# A nanobody interface with a DUF2461 domain-containing protein

A tryptophan lay between a strand surface and an adjoining loop at the modelled binding site of the target, a DUF2461 domain-containing protein. The binder, a nanobody, approached it with its CDR1 and CDR3 loops, while its framework met a separate, highly charged target loop bearing a phenylalanine.

Target sequence: METVFTFLKKIEANNNRDWFEKNKASYIKAKEDFEVFVQQIINGIAKFDKKISPDMKAKDCTFRIYKDVRFSKDKTPYKNNMGASINPGGKKSPVPGYYFHVQPNSNFIAGGVWMPEPEILNAIRQEIDYNSKPLLKILNSASFKKYYKKLDEDGALKTAPKGYDKEHPLIELLRNRHFIVSHAFTNKQILEKNAAKEIVAGFKAMHPFLEYLREATEK

Starting nanobody: EVQLVESGGGLVQAGDSLRLSCTASGRIRGRYARAWFRQAPGKEREFVSVIAGGGIYTDYADSVRGRFSISADSAKNTVYLQMNSLKPEDTAVYYCAVKVIGALTLDLEEDDDDHWGQGTQVTVSS

The two are predicted to dock like this:
Amino acid sequence: METVFTFLKKIEANNNRDWFEKNKASYIKAKEDFEVFVQQIINGIAKFDKKISPDMKAKDCTFRIYKDVRFSKDKTPYKNNMGASINPGGKKSPVPGYYFHVQPNSNFIAGGVWMPEPEILNAIRQEIDYNSKPLLKILNSASFKKYYKKLDEDGALKTAPKGYDKEHPLIELLRNRHFIVSHAFTNKQILEKNAAKEIVAGFKAMHPFLEYLREATEK
Amino acid sequence: EVQLVESGGGLVQAGDSLRLSCTASGRIRGRYARAWFRQAPGKEREFVSVIAGGGIYTDYADSVRGRFSISADSAKNTVYLQMNSLKPEDTAVYYCAVKVIGALTLDLEEDDDDHWGQGTQVTVSS
């Protein structure tokens, strides 16, 4: 993982095609080291989440370094991060899954449902309203709280969602517009020999939450 | 299968407002970004604005920031571009696009699936 941070710091400072082509060997080595690390995480997840195939390969969970500049005002050609999505059915699957992100000083794990379209958002809200007890048990469990304090509240509605009473006991959960837990890691923590094991433990702690969301969004 | 239809273009005077609409047919699986692009005669197509997550994420080209606003109406499967304080430089064919994105990131890849509309003409006279 040291090669990954070294490369990401350099591409951030030298985000152009000429530099990248001259330093492509550094990228290839960093990507290989990232995939080795991600494969340890996949193998760890497969032990507790049977919807994650033990045959899943890291290369099928990771993303290219190239940005699609057509969809952005930022015309720098390369990403400043490496990420992996470990989802049932593949990295572009809508099934709630696991995400690992490496960026100098911005490393994290996350999981859940991020920025869903309204159909999926409504299905989750209905599940929370109809069947809240399993969710509250998960969110209040010691294993969950070791890594996660609460759901991400970024972008939450300021008022009750349409069809829900502002005095609803779970109104703070219902106002969320995505359902994500995340845990940050320092650069030093990612570089420690036990980093993959600690990341897998964090993902294991969110797994009951992911199953709740999977059932809510399964149709 | 996604088909995109733009509407709302026309001829207006500098300082006027217009609202463009883009209605998607069919179901888009997973997460996606919806965007507006424009192409003036003799120029390359350029990014105008993007929206994702039903409005949680929005962004704009610097040339339109503060004047244009992107929004979505999920019940109608429609994205809007409200264009205020129009200038002759805004004259272009405006295109709606959808890019299907995976996972928990907005890291858009060039080889992700794209869908494009046919475009709608906006002409701003001085």
């Amino acid at each position: 993982m040291e090669t990954v941070f070294t490369f990401l710091k350099k591409i951030e400072a030298n985000n152009n095609r000429d530099w990248f082509e001259k330093n492509k060997a550094s990228y290839i080595k960093a990507k290989e080291d990232f995939e080795v690390f991600v494969q340890q995480i996949i193998n760890g997840i497969a032990k507790f989440d049977k919807k994650i195939s033990p045959d899943m390969k890291a290369k099928d969970c990771t993303f290219r370094i190239y940005k699609d500049v057509r969809f952005s005002k930022d015309k720098t050609p390369y990403k400043n991060n490496m990420g992996a999505s470990i989802n049932p059915g593949g990295k572009k699957s809508p099934v709630p899954g696991y995400y690992f992100h490496v960026q100098p000083n911005s490393n994290f794990i996350a999981g859940g449902v991020w920025m869903p379209e309204p159909e999926i958002l409504n299905a989750i809200r209905q599940e929370i309203d109809y069947n809240s007890k399993p969710l509250l048990k998960i969110l209040n469990s010691a294993s969950f709280k070791k890594y996660y304090k609460k759901l991400d509240e970024d972008g939450a509605l300021k008022t009750a969602p349409k069809g829900y009473d502002k005095e609803h006991p779970l109104i703070e959960l219902l106002r969320n517009r995505h359902f994500i837990v995340s845990h940050a890691f320092t650069n030093k923590q990612i570089l420690e020999k036990n980093a993959a094991k600690e990341i897998v433990a964090g993902f294991k702690a969110m797994h009951p939450f992911l199953e709740y969301l999977r059932e809510a969004t399964e149709k | 299968e996604v088909q995109l239809v733009e509407s709302g273009g026309g001829l207006v005077q500098a300082g006027d407002s217009l609202r463009l609409s883009c209605t998607a047919s069919g179901r888009i699986r997973g997460r996606y970004a919806r965007a507006w692009f424009r192409q003036a005669p003799g120029k390359e197509r350029e990014f105008v604005s993007v929206i994702a997550g039903g409005g949680i994420y929005t962004d704009y080209a610097d040339s339109v920031r503060g004047r244009f606003s992107i929004s979505a109406d999920s019940a109608k499967n429609t994205v809007y571009l409200q264009m205020n304080s129009l200038k002759p430089e805004d004259t272009a064919v405006y295109y709606c696009a959808v890019k299907v994105i995976g996972a928990l990131t907005l890291d858009l890849e060039e080889d992700d699936d794209d869908h494009w509309g046919q475009g709608t003409q906006v002409t701003v006279s001085s």

Residues are numbered sequentially along each chain, not by an antibody convention. Each design was made from the current lead and compared with it. All structures, gains, losses and neutral results were computed rather than measured.

## CDR3 and CDR2 against the target loops

The first substitution, Gly102Tyr, replaced a CDR3 glycine that only grazed target Lys91 and Lys92. It was predicted to be advantageous, and the design became the current lead. The tyrosine rested against target Lys92, and binder Arg31 gained contact with target Met115. The ring probably supplied a surface for the lysine's hydrocarbon stem that glycine could not offer.

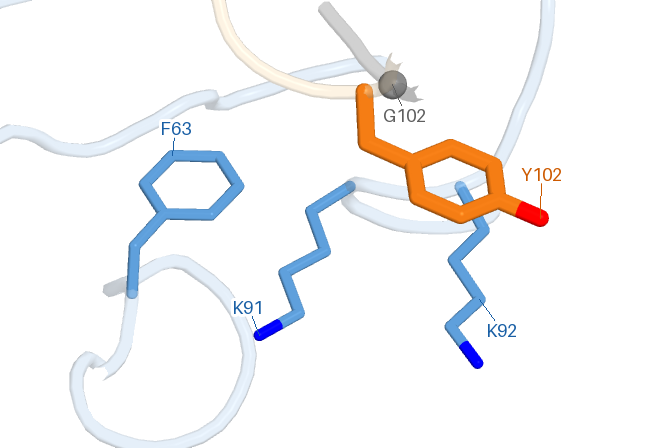
Gly102Tyr is shown near target Phe63, Lys91 and Lys92, with the old residue in gray, the new one in orange and target residues in blue. Throughout, dashed lines are the polar contacts of just the one model drawn; the description keeps to bonds found in a majority of the models.

In CDR2, Gly53Ser altered a residue in marginal contact with target Met115. This substitution was predicted to be damaging and was not kept. The serine lay against Met115 and hydrogen-bonded to its backbone, and salt bridges appeared elsewhere, although binder Phe47 lost contact with target Ser72. These mostly favorable changes did not explain the result; the loop may have needed glycine's conformational freedom.

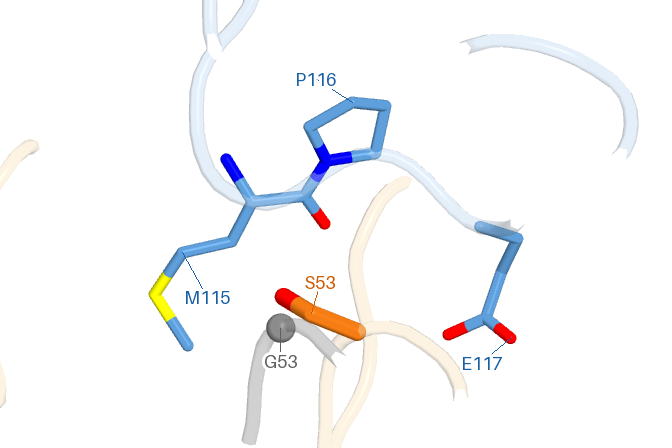
Gly53Ser is shown beside target Met115, Pro116 and Glu117.

Asp107Gly removed a CDR3 side chain from a residue that leaned on target Lys79 and hydrogen-bonded to target Asn81. The predicted effect was damaging. Glycine made no persistent target contact, binder Leu106 parted from target Trp114, and binder Glu109 lost its hydrogen bond to the backbone of target Arg64. The aspartate may therefore have helped position the surrounding loop.

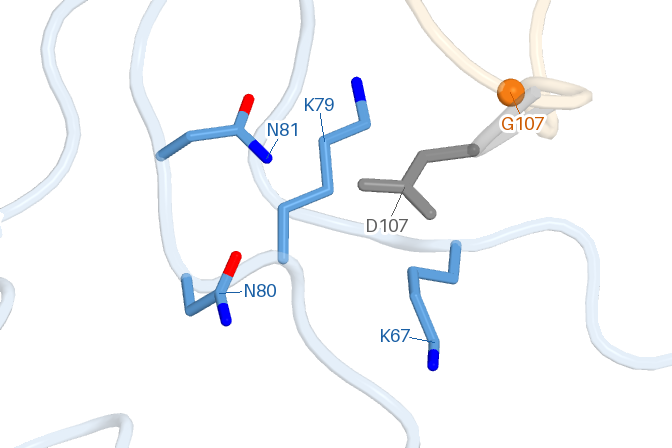
Asp107Gly is shown with target Lys67, Lys79, Asn80 and Asn81.

Asp107Pro exchanged the same partner of target Lys79 and Asn81 for a rigid residue. It too was predicted to be damaging, so Asp107 stayed. Proline touched target Lys67 instead, and binder Thr105 reached target His101. Neither the flexible nor the rigid replacement preserved the hydrogen bond to Asn81, suggesting that this polar patch called for an acceptor.

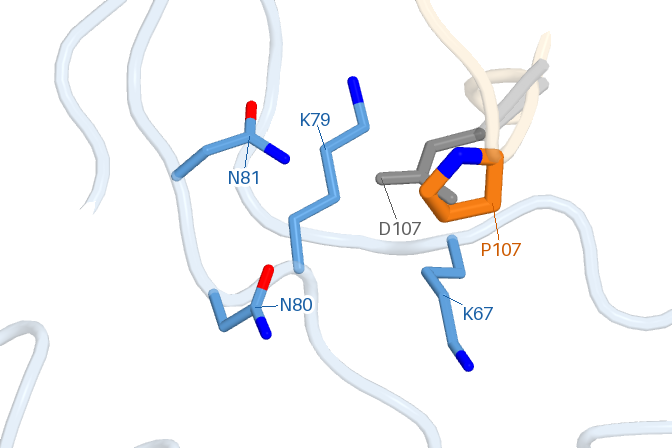
Asp107Pro is shown among target Lys67, Lys79, Asn80 and Asn81.

Lys99Arg changed a residue near the base of CDR3 that lay against target Asp68 and Phe71, forming a salt bridge with the former despite the nearby positive charge of target Arg70. Although conservative, the substitution was predicted to be damaging and was discarded. Arginine kept the salt bridge and the Phe71 contact but no longer fitted closely against Asp68. Binder Phe47 and Ala97 also lost contacts with this target loop, which perhaps accommodated the broader guanidinium group poorly.

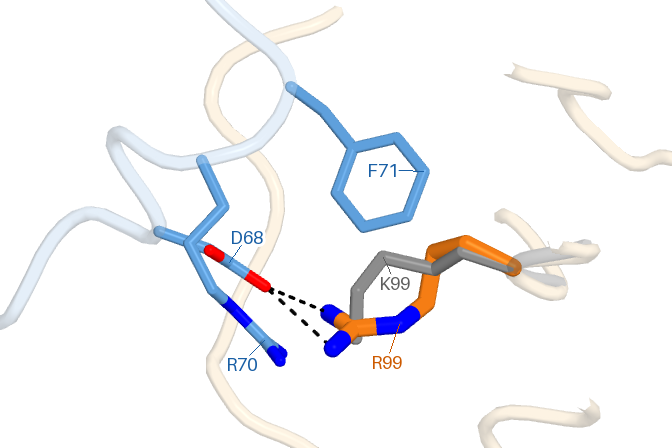
Lys99Arg is shown with target Asp68, Arg70 and Phe71.

Glu109Trp replaced a CDR3 glutamate that touched target Phe63, hydrogen-bonded to the backbone of target Arg64 and paired with target Lys79. The substitution was predicted to be tolerated, with no clear gain, and the current lead stood. Tryptophan traded these interactions for contact with target Phe71, while binder Leu104 gained target Ala110 and Ile180 as neighbors. New nonpolar contacts may have roughly offset the losses.

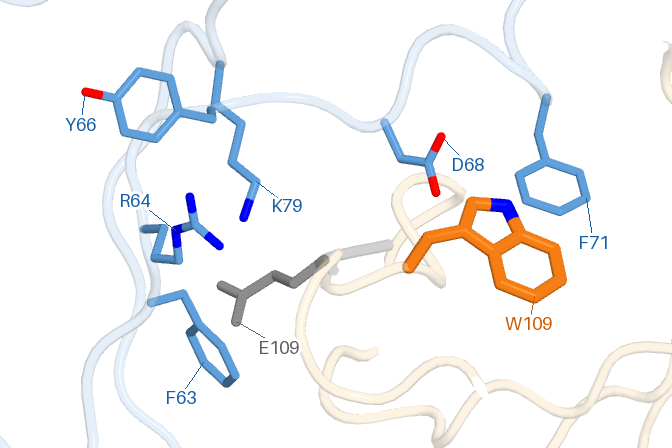
Glu109Trp is shown amid target Phe63, Arg64, Phe71 and Lys79.

## The strand surface and its surroundings

Leu104Phe/Glu109Asp combined two CDR3 substitutions. Leu104 had rested on target Tyr99 and Trp114, while Glu109 had engaged target Phe63, Arg64 and Lys79. Together they were predicted to be advantageous, and both were carried forward. Phenylalanine spread across target Tyr99, Ala110, Gly111, Gly112, Trp114 and Ile180. Aspartate preserved the glutamate's interactions and also settled against Arg64. Fuller coverage of the nonpolar surface and a snugger acidic contact were both plausible causes, which this design alone could not separate.

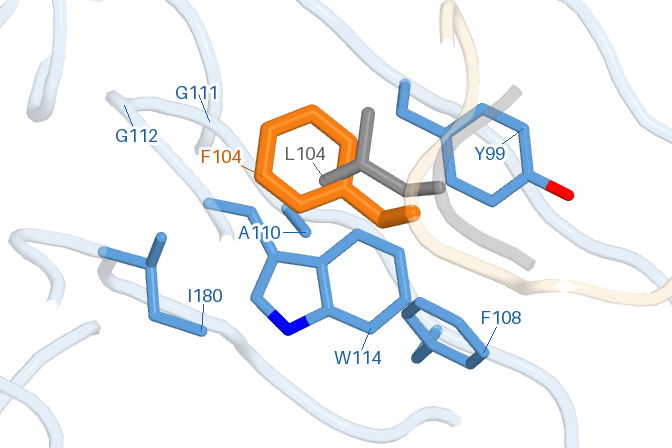
Leu104Phe is shown with target Tyr99, Phe108, Ala110, Gly111, Gly112, Trp114 and Ile180.

Tyr102Ile altered a binder residue that by then contacted target Phe63, Lys91 and Lys92 and hydrogen-bonded through its backbone to target Ser85. Predicted to be damaging, it was not adopted. Isoleucine retained the Phe63 and Lys92 contacts but lost Lys91 and the hydrogen bond. A shorter, β-branched side chain probably could not match the ring's reach or hold the backbone in the same place.

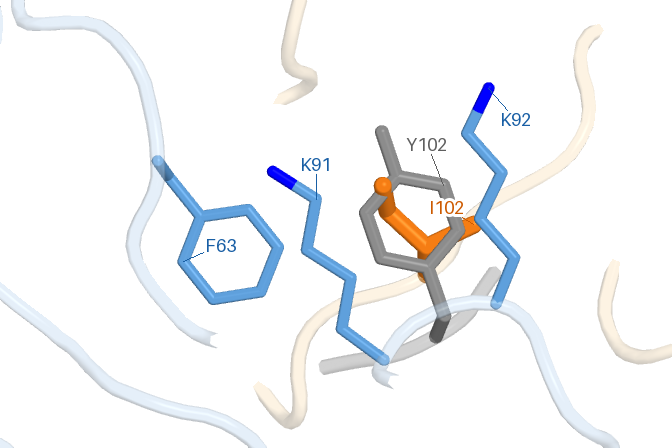
Tyr102Ile is shown beside target Phe63, Lys91 and Lys92.

In CDR1, Arg29Glu reversed the charge of a residue that merely brushed target Lys219. The reversal was predicted to be advantageous and entered the current lead. Glutamate had no stable target partner, so direct contacts did not account for the gain. Reduced repulsion from target lysines was one possibility.

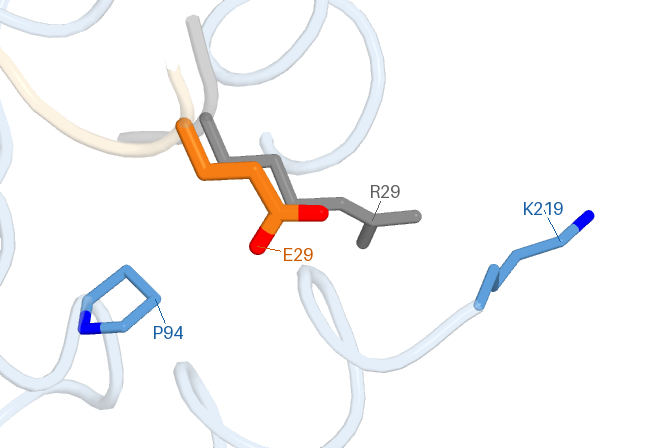
Arg29Glu is shown with target Pro94 and Lys219.

## CDR3 between the charged loop and the strands

Leu108Gly removed a binder side chain that lay against target Phe71, at a position sharing a backbone hydrogen bond with target Asp68. The substitution was predicted to be damaging, and leucine was retained. Glycine only skimmed target Asp68 and Lys79, and the hydrogen bond disappeared. Because glycine has the backbone atoms needed for that bond, the leucine side chain had probably helped align them.

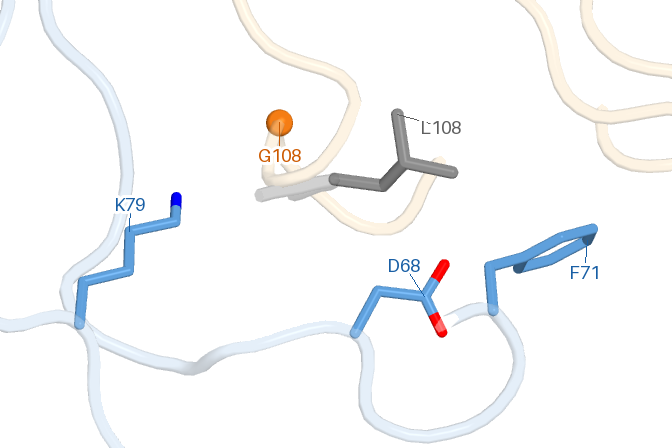
Leu108Gly is shown near target Asp68, Phe71 and Lys79.

Phe104Leu restored the binder's original residue where the ring had covered target Tyr99, Ala110, Gly111 and Trp114. This reversion was predicted to be severely damaging, so Phe104 remained. Leucine touched the same residues, but binder Arg31, Arg34 and Ile56 lost their respective contacts with target Trp114, Glu117 and Met115. The larger, flatter ring may have seated CDR3 in a way that supported the other loops. With binder Asp109 unchanged, this design isolated a large predicted contribution from the phenylalanine.

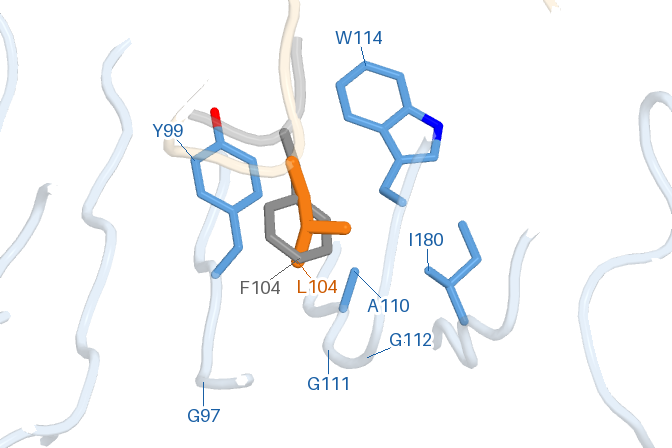
Phe104Leu is shown with target Tyr99, Ala110, Gly111, Trp114 and Ile180.

Lys99Glu inverted the charge of the binder residue that formed a salt bridge with target Asp68 and touched target Phe71, close to target Arg70. The change was predicted to be damaging and was dropped. Glutamate still reached Phe71 but placed a negative charge beside Asp68. Turning that attraction into repulsion probably outweighed any relief near Arg70.

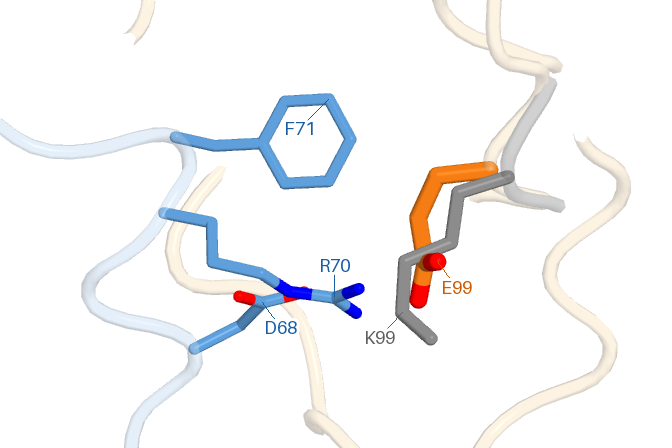
Lys99Glu is shown beside target Asp68, Arg70 and Phe71.

## The CDR2 rim and the surroundings of target Phe71

Gly55Glu/Leu108Asn changed a CDR2 glycine at the fringe of target Arg177, together with the CDR3 leucine that engaged target Asp68 and Phe71. The pair was predicted to be damaging, and neither substitution was kept. Glutamate remained marginal to Arg177, forming no salt bridge. Asparagine contacted target Phe63 and gave up both of the leucine's interactions. This resembled the loss seen with Leu108Gly, although a cost from Gly55Glu could not be excluded.

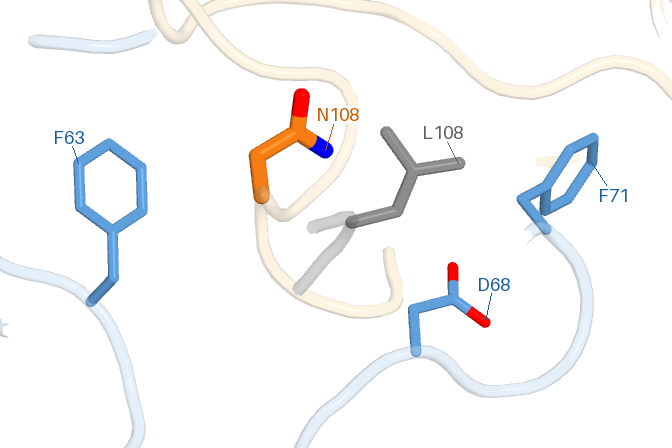
Leu108Asn is shown with target Phe63, Asp68 and Phe71.

Ala33Leu enlarged a CDR1 residue that had no consistent contact with the target. It was predicted to be advantageous and was retained. Leucine only just reached target Phe71, but binder Tyr32 gained a hydrogen bond to target Glu117, and binder Ala52 and Ile56 met target Met115 and Gly155, respectively. Binder Phe47 and Tyr57 lost contacts. The benefit may have been indirect, arising from an adjustment of CDR1 and CDR2.

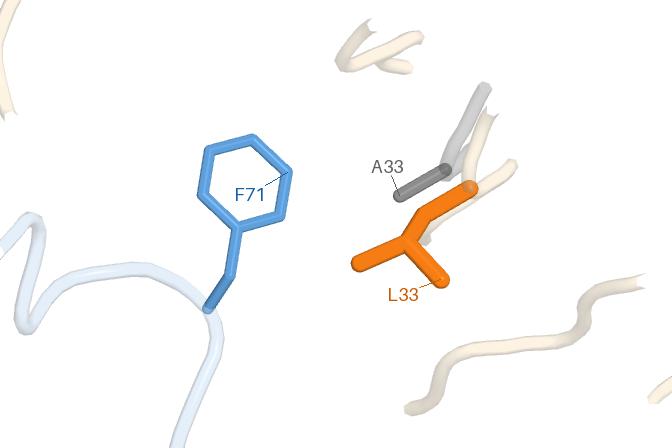
Ala33Leu is shown near target Phe71.

## The interface as a whole

The best design carried Arg29Glu/Ala33Leu/Gly102Tyr/Leu104Phe/Glu109Asp. This combination was predicted to be highly advantageous relative to the starting nanobody, and its interface was modelled with confidence.

Final nanobody: EVQLVESGGGLVQAGDSLRLSCTASGRIEGRYLRAWFRQAPGKEREFVSVIAGGGIYTDYADSVRGRFSISADSAKNTVYLQMNSLKPEDTAVYYCAVKVIYAFTLDLDEDDDDHWGQGTQVTVSS

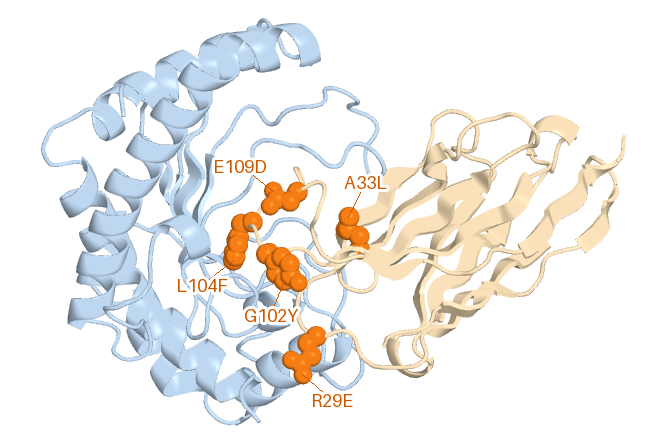
The final complex is shown with the target in pale blue, the binder in pale orange and side chains that differ from the start as orange spheres.

The predictions favored an interface carried largely by CDR3. Its clearest preference was phenylalanine at binder position 104, against target Tyr99, Ala110, Gly111 and Trp114. Tyrosine was favored at 102, beside target Phe63 and Lys92, as was leucine at 108, whose backbone paired with target Asp68. The preferred polar anchors were binder Lys99 opposite target Asp68, and binder Asp107 beside target Lys79 and Asn81. Binder position 109 was more permissive: an acidic residue engaged target Arg64 and Lys79, but tryptophan was tolerated.

Elsewhere in the binder, the predictions favored glutamate at 29, leucine at 33 and glycine at 53, despite little direct contact with the target. They argued against exchanging the rings at 102 and 104 for branched aliphatic side chains, replacing Lys99 with arginine or glutamate, introducing glycine or proline at 107, or removing the side chain at 108.